# Editing an antibody Fv against a MerR family transcriptional regulator

Target, a MerR family transcriptional regulator from Gammaproteobacteria: MSEQRPPIEAIDVEEPEALTLYQVCSILELRTEVVCEWVAEGVVQPSGKRLGEWRFAPGQIVRARRARRLQRDLELNTESLPLVLDLLGELEQLRARLRLFEKRFLE

Starting Fv, with heavy (HC) and light (LC) chains each numbered sequentially: VH: DVQLQESGPSLVKPSQTLSLTCSVTGDSITTLQLSWIRKFPGNRLEYMGYVGSEDDKDYNPSLKSRISITRDTSKNQYYLDLNSVTTEDTATYYCANGAGRYWGQGTLVTVSA VL: DIVLTQSPATLSVTPGNSVSLSCRASQSLEFTLHWYQQKSHESPRLLIKFISRSVSGIPSRFSGSGSGTDFTLSINSVETEDFGMYFCQQSYDTPLTFGGGTKLEIK

The two are predicted to dock like this:
Amino acid sequence: MSEQRPPIEAIDVEEPEALTLYQVCSILELRTEVVCEWVAEGVVQPSGKRLGEWRFAPGQIVRARRARRLQRDLELNTESLPLVLDLLGELEQLRARLRLFEKRFLE
Amino acid sequence: DVQLQESGPSLVKPSQTLSLTCSVTGDSITTLQLSWIRKFPGNRLEYMGYVGSEDDKDYNPSLKSRISITRDTSKNQYYLDLNSVTTEDTATYYCANGAGRYWGQGTLVTVSA
Amino acid sequence: DIVLTQSPATLSVTPGNSVSLSCRASQSLEFTLHWYQQKSHESPRLLIKFISRSVSGIPSRFSGSGSGTDFTLSINSVETEDFGMYFCQQSYDTPLTFGGGTKLEIK
Repeated sequence: MSEQRPPIEAIDVEEPEALTLYQVCSILELRTEVVCEWVAEGVVQPSGKRLGEWRFAPGQIVRARRARRLQRDLELNTESLPLVLDLLGELEQLRARLRLFEKRFLE
Repeated sequence: DVQLQESGPSLVKPSQTLSLTCSVTGDSITTLQLSWIRKFPGNRLEYMGYVGSEDDKDYNPSLKSRISITRDTSKNQYYLDLNSVTTEDTATYYCANGAGRYWGQGTLVTVSA
Repeated sequence: DIVLTQSPATLSVTPGNSVSLSCRASQSLEFTLHWYQQKSHESPRLLIKFISRSVSGIPSRFSGSGSGTDFTLSINSVETEDFGMYFCQQSYDTPLTFGGGTKLEIK
């Protein structure tokens, strides 16, 4: 099984529960409209049907943190964020698989 | 810099399946959450549903038994299938991105015997 | 489904005058109300997002206001290019829904 270390961002080690829209916005210092537009574009995917019932799992909070950095630092259009985030996630998966392969065959 | 274009037949017979394609062109680094919207005679707009990455999709409950929205990432194309159409499905069909910033030109589909 | 009721159904105006278009929701939308314009033979165009947020490329004569269930699109000094249909749309709950529209026409 691959190592479960997160790629770059610090993970909140206190009971990481699904967060509401307001909580995500508070933690990341984002306007609610920004996160709503990210949901509409598939940048992040909460559970829940209506806005007040949305819950963002820890993985989506990590994804939101990356989106904030990418958009701020690279000035990416919102419609480009899902692809970049997915590529970064795939790269992390491949690195994890490579480490597992190396453990099996080089030890 | 993102362009959407609907294509498909303009005439469909009742009880058949309406099948449309939305082609996405422009800047090459995009993956859209793509929605289908239709406009009936009389200017009423109806949101039909969307597809995002993987199995991320949702349909208007009024259409859920008849609608399928899919994508082909290799062609950057999105598809709408609406089964068992009636004359009440006559409308102009649009594809749009999730935020509603980019829309196709629309394609009129008439359902007539 | 959330019902959006737009009034008036038709609004006649002389270019140069200002107008307000009403959208009323069957339940609170919080901040998730958007406005579209559709001219004859064109696709809908996003004018205002999240009640009052500007959209790049939209003339500043368009503005939005409101809260809860009552929303207004204002057009200051209507120009001849502004005639057409105007729709409000909510993104608070699924399915997303549109208002019935207001036709803006020359007096």

All structures and binding outcomes here come from computation, not measurement.

## Histidine in place of LC Phe50

What does this change of ring in CDR-L2 do?

Prediction: Computed binding goes down sharply. Phe50 lies against the target's helical Glu33, Cys36 and Glu37, and the mutant cannot be placed reliably. A smaller, more polar ring probably covers this surface less well.

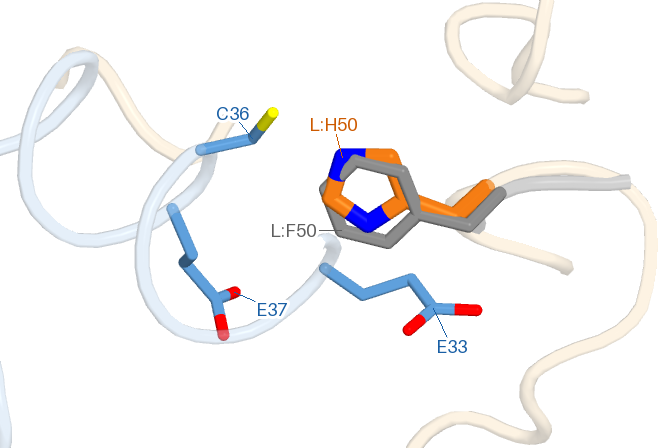
Histidine in place of LC Phe50, overlaid on the earlier pose near target Glu33, Cys36 and Glu37, with the old side chain gray, the new orange and target residues blue. These views use one predicted model apiece and draw its polar contacts as dashes; only those that persist from model to model count as bonds in the text.

## Leucine in place of HC Asp56 and LC Phe31

How do leucines fare in CDR-H2 and CDR-L1?

Prediction: The calculation strongly disfavors the pair. Asp56 hydrogen-bonds to target Gln45, while Phe31 rests on target Thr32, Glu33, Cys36 and Leu51. Leucine offers neither a polar tip nor a broad ring, so either edit could be responsible. The mutant's pose is uncertain.

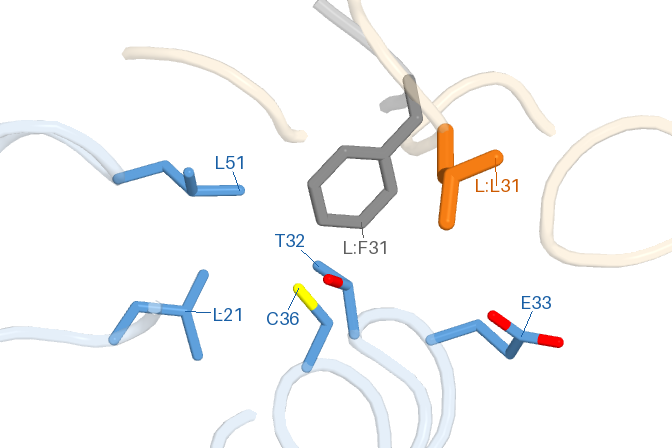
Leucine in place of LC Phe31, with target Leu21, Thr32, Glu33, Cys36 and Leu51.

## Lysine in place of HC Tyr102

What happens with a positive charge here in CDR-H3?

Prediction: Predicted affinity decreases greatly. Tyr102 leans on target Glu79 and hydrogen-bonds to it. Lysine could in principle pair with that acid, but no dependable pose emerges, suggesting that charge cannot substitute for the ring and hydroxyl.

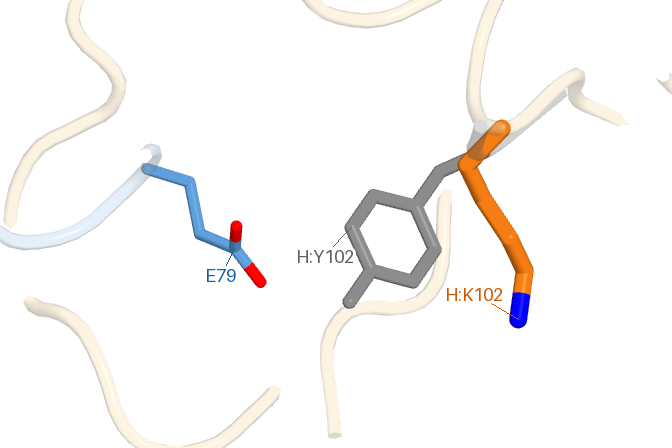
Lysine in place of HC Tyr102, overlaid on the earlier pose beside target Glu79.

## Tyrosine in place of HC Ile29

Does a larger side chain in CDR-H1 matter?

Prediction: Computed binding hardly moves. Ile29 only grazes target Ser80 and Leu83, and tyrosine finds no lasting contact, so little seems to be at stake. The starting Fv remains the best design so far.

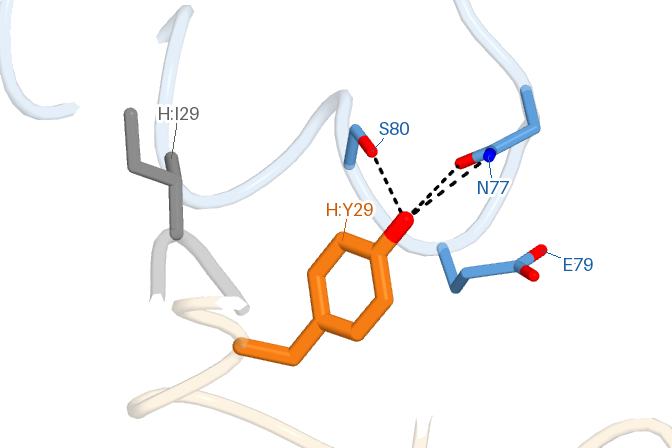
Tyrosine in place of HC Ile29, with the old binder overlaid on the new pose, near target Asn77, Glu79 and Ser80.

## Asparagine in place of HC Asp56, arginine in place of LC Thr94

What follows from these edits in CDR-H2 and CDR-L3?

Prediction: Predicted affinity increases. Asn56 still touches target Gln45 but loses the hydrogen bond. Arg94 keeps threonine's backbone hydrogen bond to target Lys49, lies along that residue and adds a bond to the backbone of target Gly48. A longer reach along this loop may help, though neither edit is isolated. Both carry forward in the new best design so far.

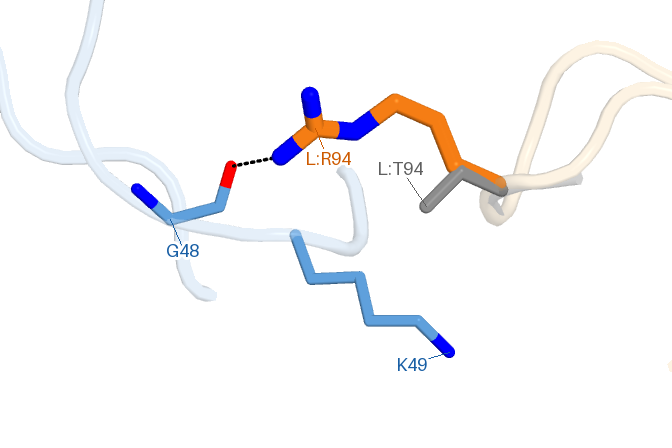
Arginine in place of LC Thr94, with target Gly48 and Lys49.

## Glutamate in place of HC Ser53, tyrosine in place of LC Asp93

How does the Fv respond to moving an acid from CDR-L3 to CDR-H2?

Prediction: The mutant is heavily disfavored by the calculation and has no trustworthy pose. Ser53 hydrogen-bonds to target Gln45, and Asp93 forms salt bridges with target Lys49 and Arg50. Tyrosine gives up that charge pairing and glutamate may crowd Gln45; their effects cannot be separated.

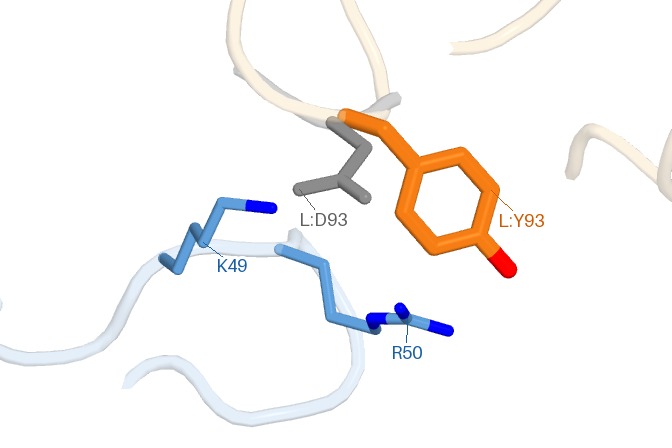
Tyrosine in place of LC Asp93, overlaid on the earlier pose near target Lys49 and Arg50.

## Leucine in place of LC Arg94

What does a nonpolar side chain do here?

Prediction: Predicted affinity is about unchanged. Leucine still lies against target Lys49 but loses the hydrogen bonds to that loop, and the lysine trades its salt bridge with LC Asp93 for one with HC Asp58. Side-chain contact may therefore matter more than arginine's charge. Arg94 stays.

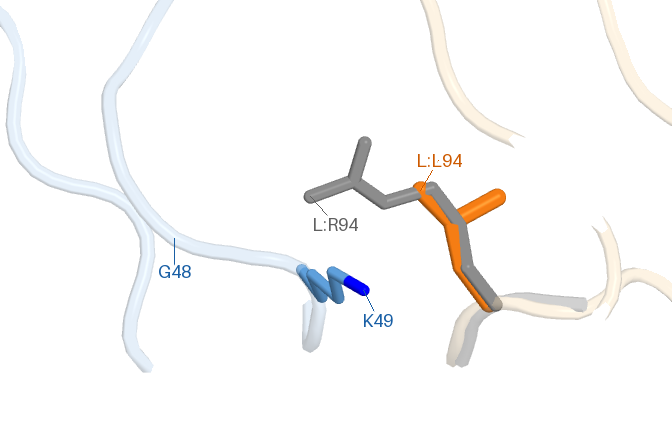
Leucine in place of LC Arg94, with target Gly48 and Lys49.

## Arginine in place of LC Phe31, leucine in place of LC Tyr92

What comes of exchanging these rings in CDR-L1 and CDR-L3?

Prediction: Computed binding goes far down. Of phenylalanine's broad patch on the target, Arg31 touches only Glu33. Leu92 still meets target Leu51 but loses tyrosine's backbone bond to it and the contact with target Arg50. The pose shifts, and HC Ala99 loses its bond to target Glu41. The rings plausibly help seat the Fv, though their shares are unknown.

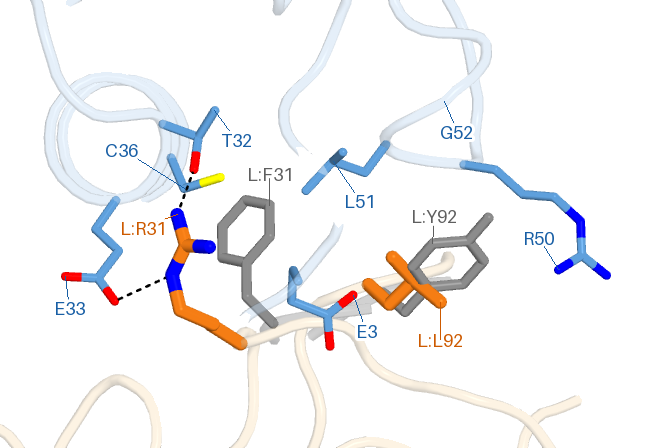
Arginine in place of LC Phe31 and leucine in place of LC Tyr92, with target residues including Glu33, Cys36, Arg50 and Leu51.

## Serine in place of HC Gly98, aspartate in place of LC Thr32

How are these edits in CDR-H3 and CDR-L1 received?

Prediction: The calculation disfavors them by a wide margin. Gly98 just brushes target Ala40 and Glu41, as Thr32 does target Leu51. The mutant docks differently, with Ser98 against target Arg72, and Asp32 paired with target Arg69 but near the like-charged Asp73. One or both edits may fit the original site poorly.

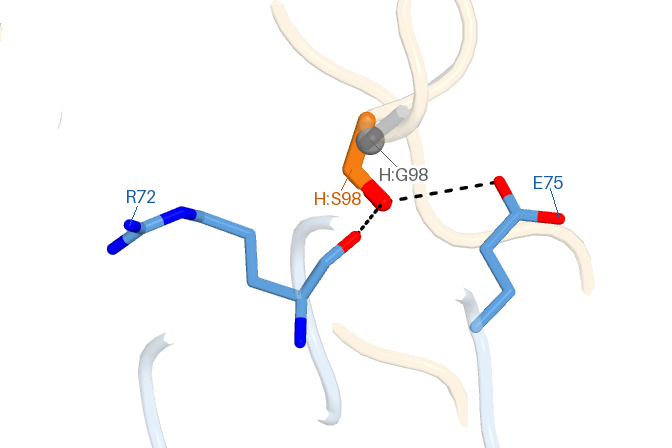
Serine in place of HC Gly98, with the old binder overlaid on the new pose, near target Arg72 and Glu75.

## Aspartate in place of LC Lys49

What does reversing this framework charge do?

Prediction: Computed binding goes up. The lysine's salt bridge to target Glu37 disappears, and aspartate has no persistent target contact. However, HC Arg101 and LC Arg53 now pair with Glu37, and Arg53 leaves both its bridge to target Glu33 and its repulsive neighbor, target Arg31. Removing the lysine apparently makes way for the arginines. Asp49 joins the best design so far.

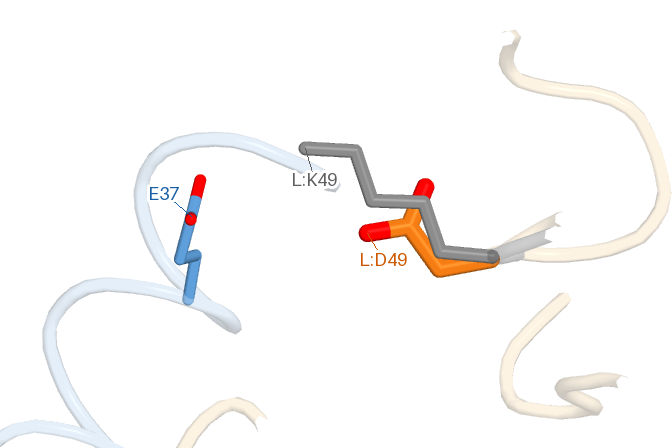
Aspartate in place of LC Lys49, with target Glu37.

## Histidine in place of HC Ser28

What difference does histidine make in CDR-H1?

Prediction: The calculation has no real preference. Serine makes no regular target contact, whereas histidine hydrogen-bonds to target Glu79, and HC Ile29 and Thr31 gain backbone bonds to target Ser80 and Glu79, respectively. The contacts do not explain why no gain follows. Ser28 is kept.

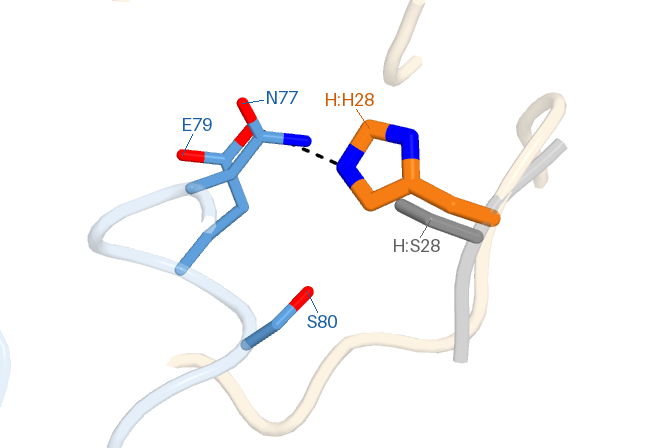
Histidine in place of HC Ser28, with target Asn77, Glu79 and Ser80.

## Leucine in place of LC Tyr92, threonine in place of LC Arg94

How does CDR-L3 fare with smaller side chains?

Prediction: Predicted affinity decreases steeply. Leu92 keeps the backbone bond to target Leu51 but loses tyrosine's packing against it and Arg50. Thr94 scarcely reaches target Lys49, which also loses its bridge to LC Asp93. Both mutants containing Leu92 fare badly, hinting that the ring matters, but each has another edit.

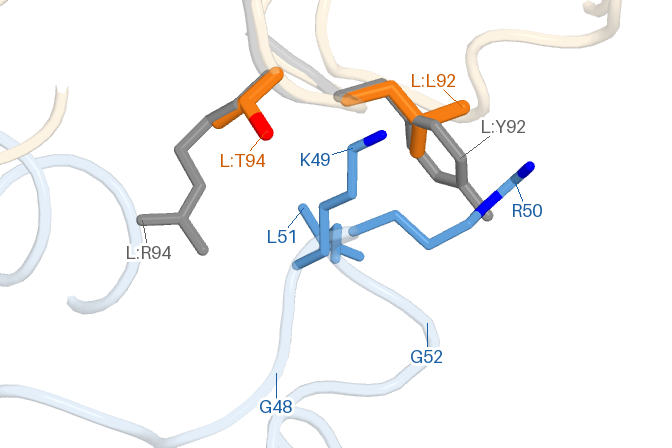
Leucine in place of LC Tyr92 and threonine in place of LC Arg94, with target Gly48, Lys49, Arg50, Leu51 and Gly52.

## Threonine in place of LC Arg53

What is the effect of a short, neutral residue in CDR-L2?

Prediction: Computed binding goes down drastically, and the pose is unresolved. Arg53 forms a salt bridge with target Glu37, and threonine has neither the charge nor the reach to replace it, which likely explains the loss.

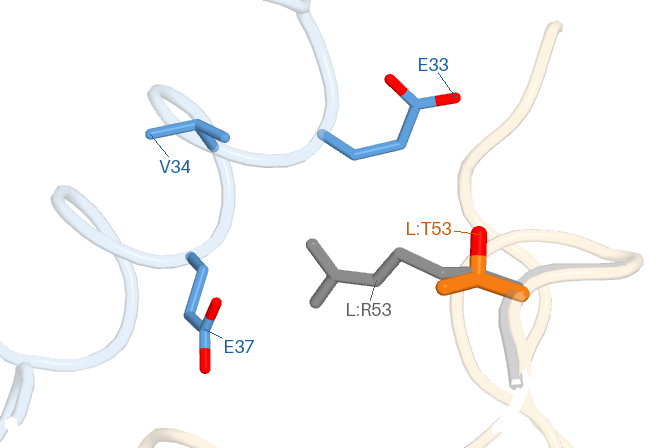
Threonine in place of LC Arg53, overlaid on the earlier pose near target Glu33, Val34 and Glu37.

## Lysine in place of HC Gly98, glutamate in place of LC Asp93

What do longer side chains do in CDR-H3 and CDR-L3?

Prediction: This mutant is strongly disfavored by the calculation. Glu93 keeps aspartate's bridge to target Arg50 but not to Lys49. Lys98 presses on target Ala40, which glycine only skims. HC Arg101 gains a bridge to target Glu41, but HC Gln33 loses its bonds to the backbone of target Ala40 and Gly42. Crowding is plausible, though either edit may contribute.

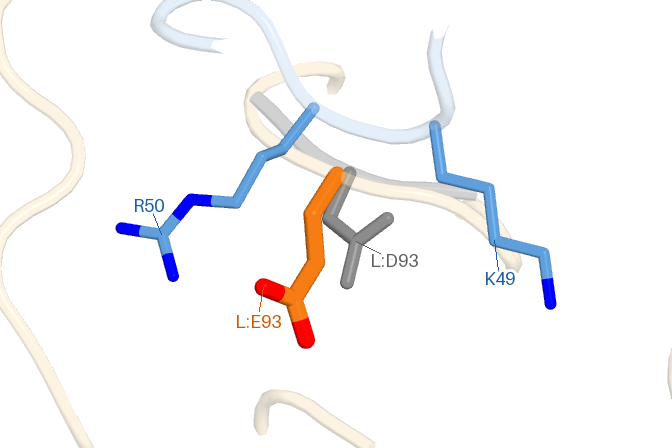
Glutamate in place of LC Asp93, with target Lys49 and Arg50.

## Threonine in place of HC Tyr102

How does a hydroxyl without the ring fare?

Prediction: Predicted affinity decreases markedly. Tyrosine both covers and hydrogen-bonds to target Glu79, while this mutant has no reliable placement. Together with the lysine result, this suggests the hydroxyl needs the ring's reach and surface.

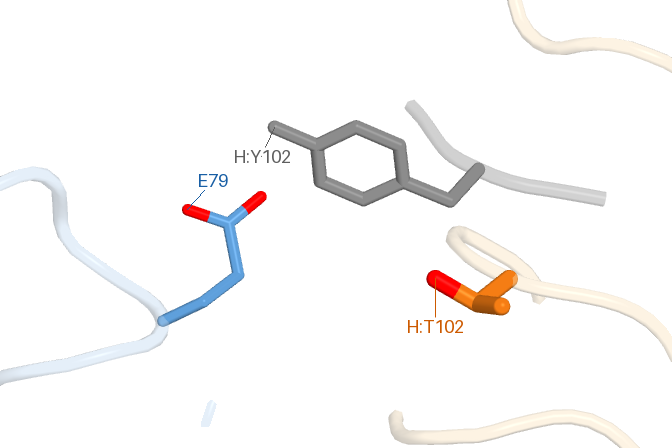
Threonine in place of HC Tyr102, with target Glu79.

## Methionine in place of HC Arg101

What happens with a long, uncharged residue in CDR-H3?

Prediction: Computed binding goes down. Arginine's salt bridge to target Glu37 is lost, and methionine makes no sustained contact, so the charge appears useful.

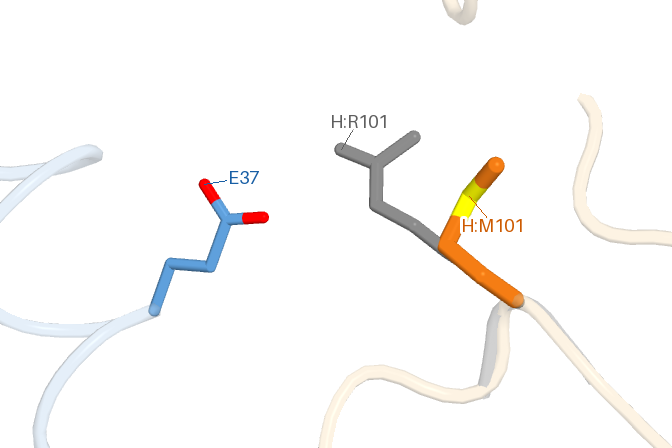
Methionine in place of HC Arg101, with target Glu37.

## What does this target want from a binder?

The best design overall carries HC Asn56, LC Asp49 and LC Arg94. Its predicted affinity is far above that of the start, and its interface is modelled with confidence.

Final sequence: VH: DVQLQESGPSLVKPSQTLSLTCSVTGDSITTLQLSWIRKFPGNRLEYMGYVGSEDNKDYNPSLKSRISITRDTSKNQYYLDLNSVTTEDTATYYCANGAGRYWGQGTLVTVSA VL: DIVLTQSPATLSVTPGNSVSLSCRASQSLEFTLHWYQQKSHESPRLLIDFISRSVSGIPSRFSGSGSGTDFTLSINSVETEDFGMYFCQQSYDRPLTFGGGTKLEIK

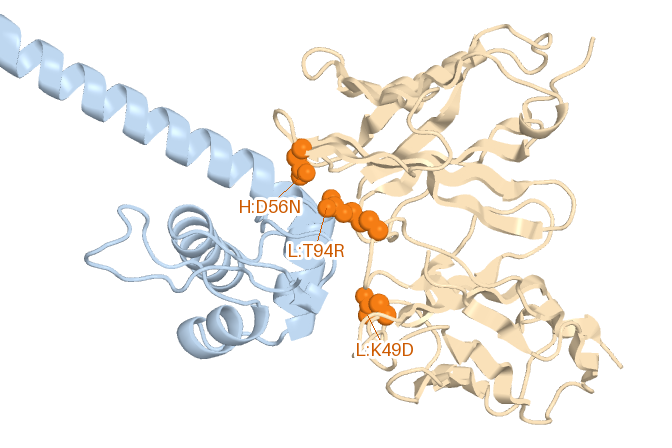
The final complex, with the target pale blue, the binder pale orange and side chains that differ from the start as orange spheres.

The predictions favor aromatic rings at LC Phe50, against target Glu33 and Cys36, and at HC Tyr102, against target Glu79. LC Phe31 and Tyr92, around target Leu51, also look worth keeping, though they change only in paired edits.

They favor arginines at LC 53 and HC 101 facing target Glu37, with aspartate rather than lysine at LC 49. Along the target's Lys49 and Arg50, the favored design has an acid at LC 93 and a sizable side chain at LC 94, where arginine and leucine do about equally well. It also keeps polar partners for the target's Ala40–Gln45 stretch: HC Gln33, Ser53, Asn56 and Asn97.

The predictions argue against replacing those rings, neutralizing the arginines at Glu37 and, less certainly, enlarging HC Gly98. Larger rings at HC 28 and 29 bring no computed gain.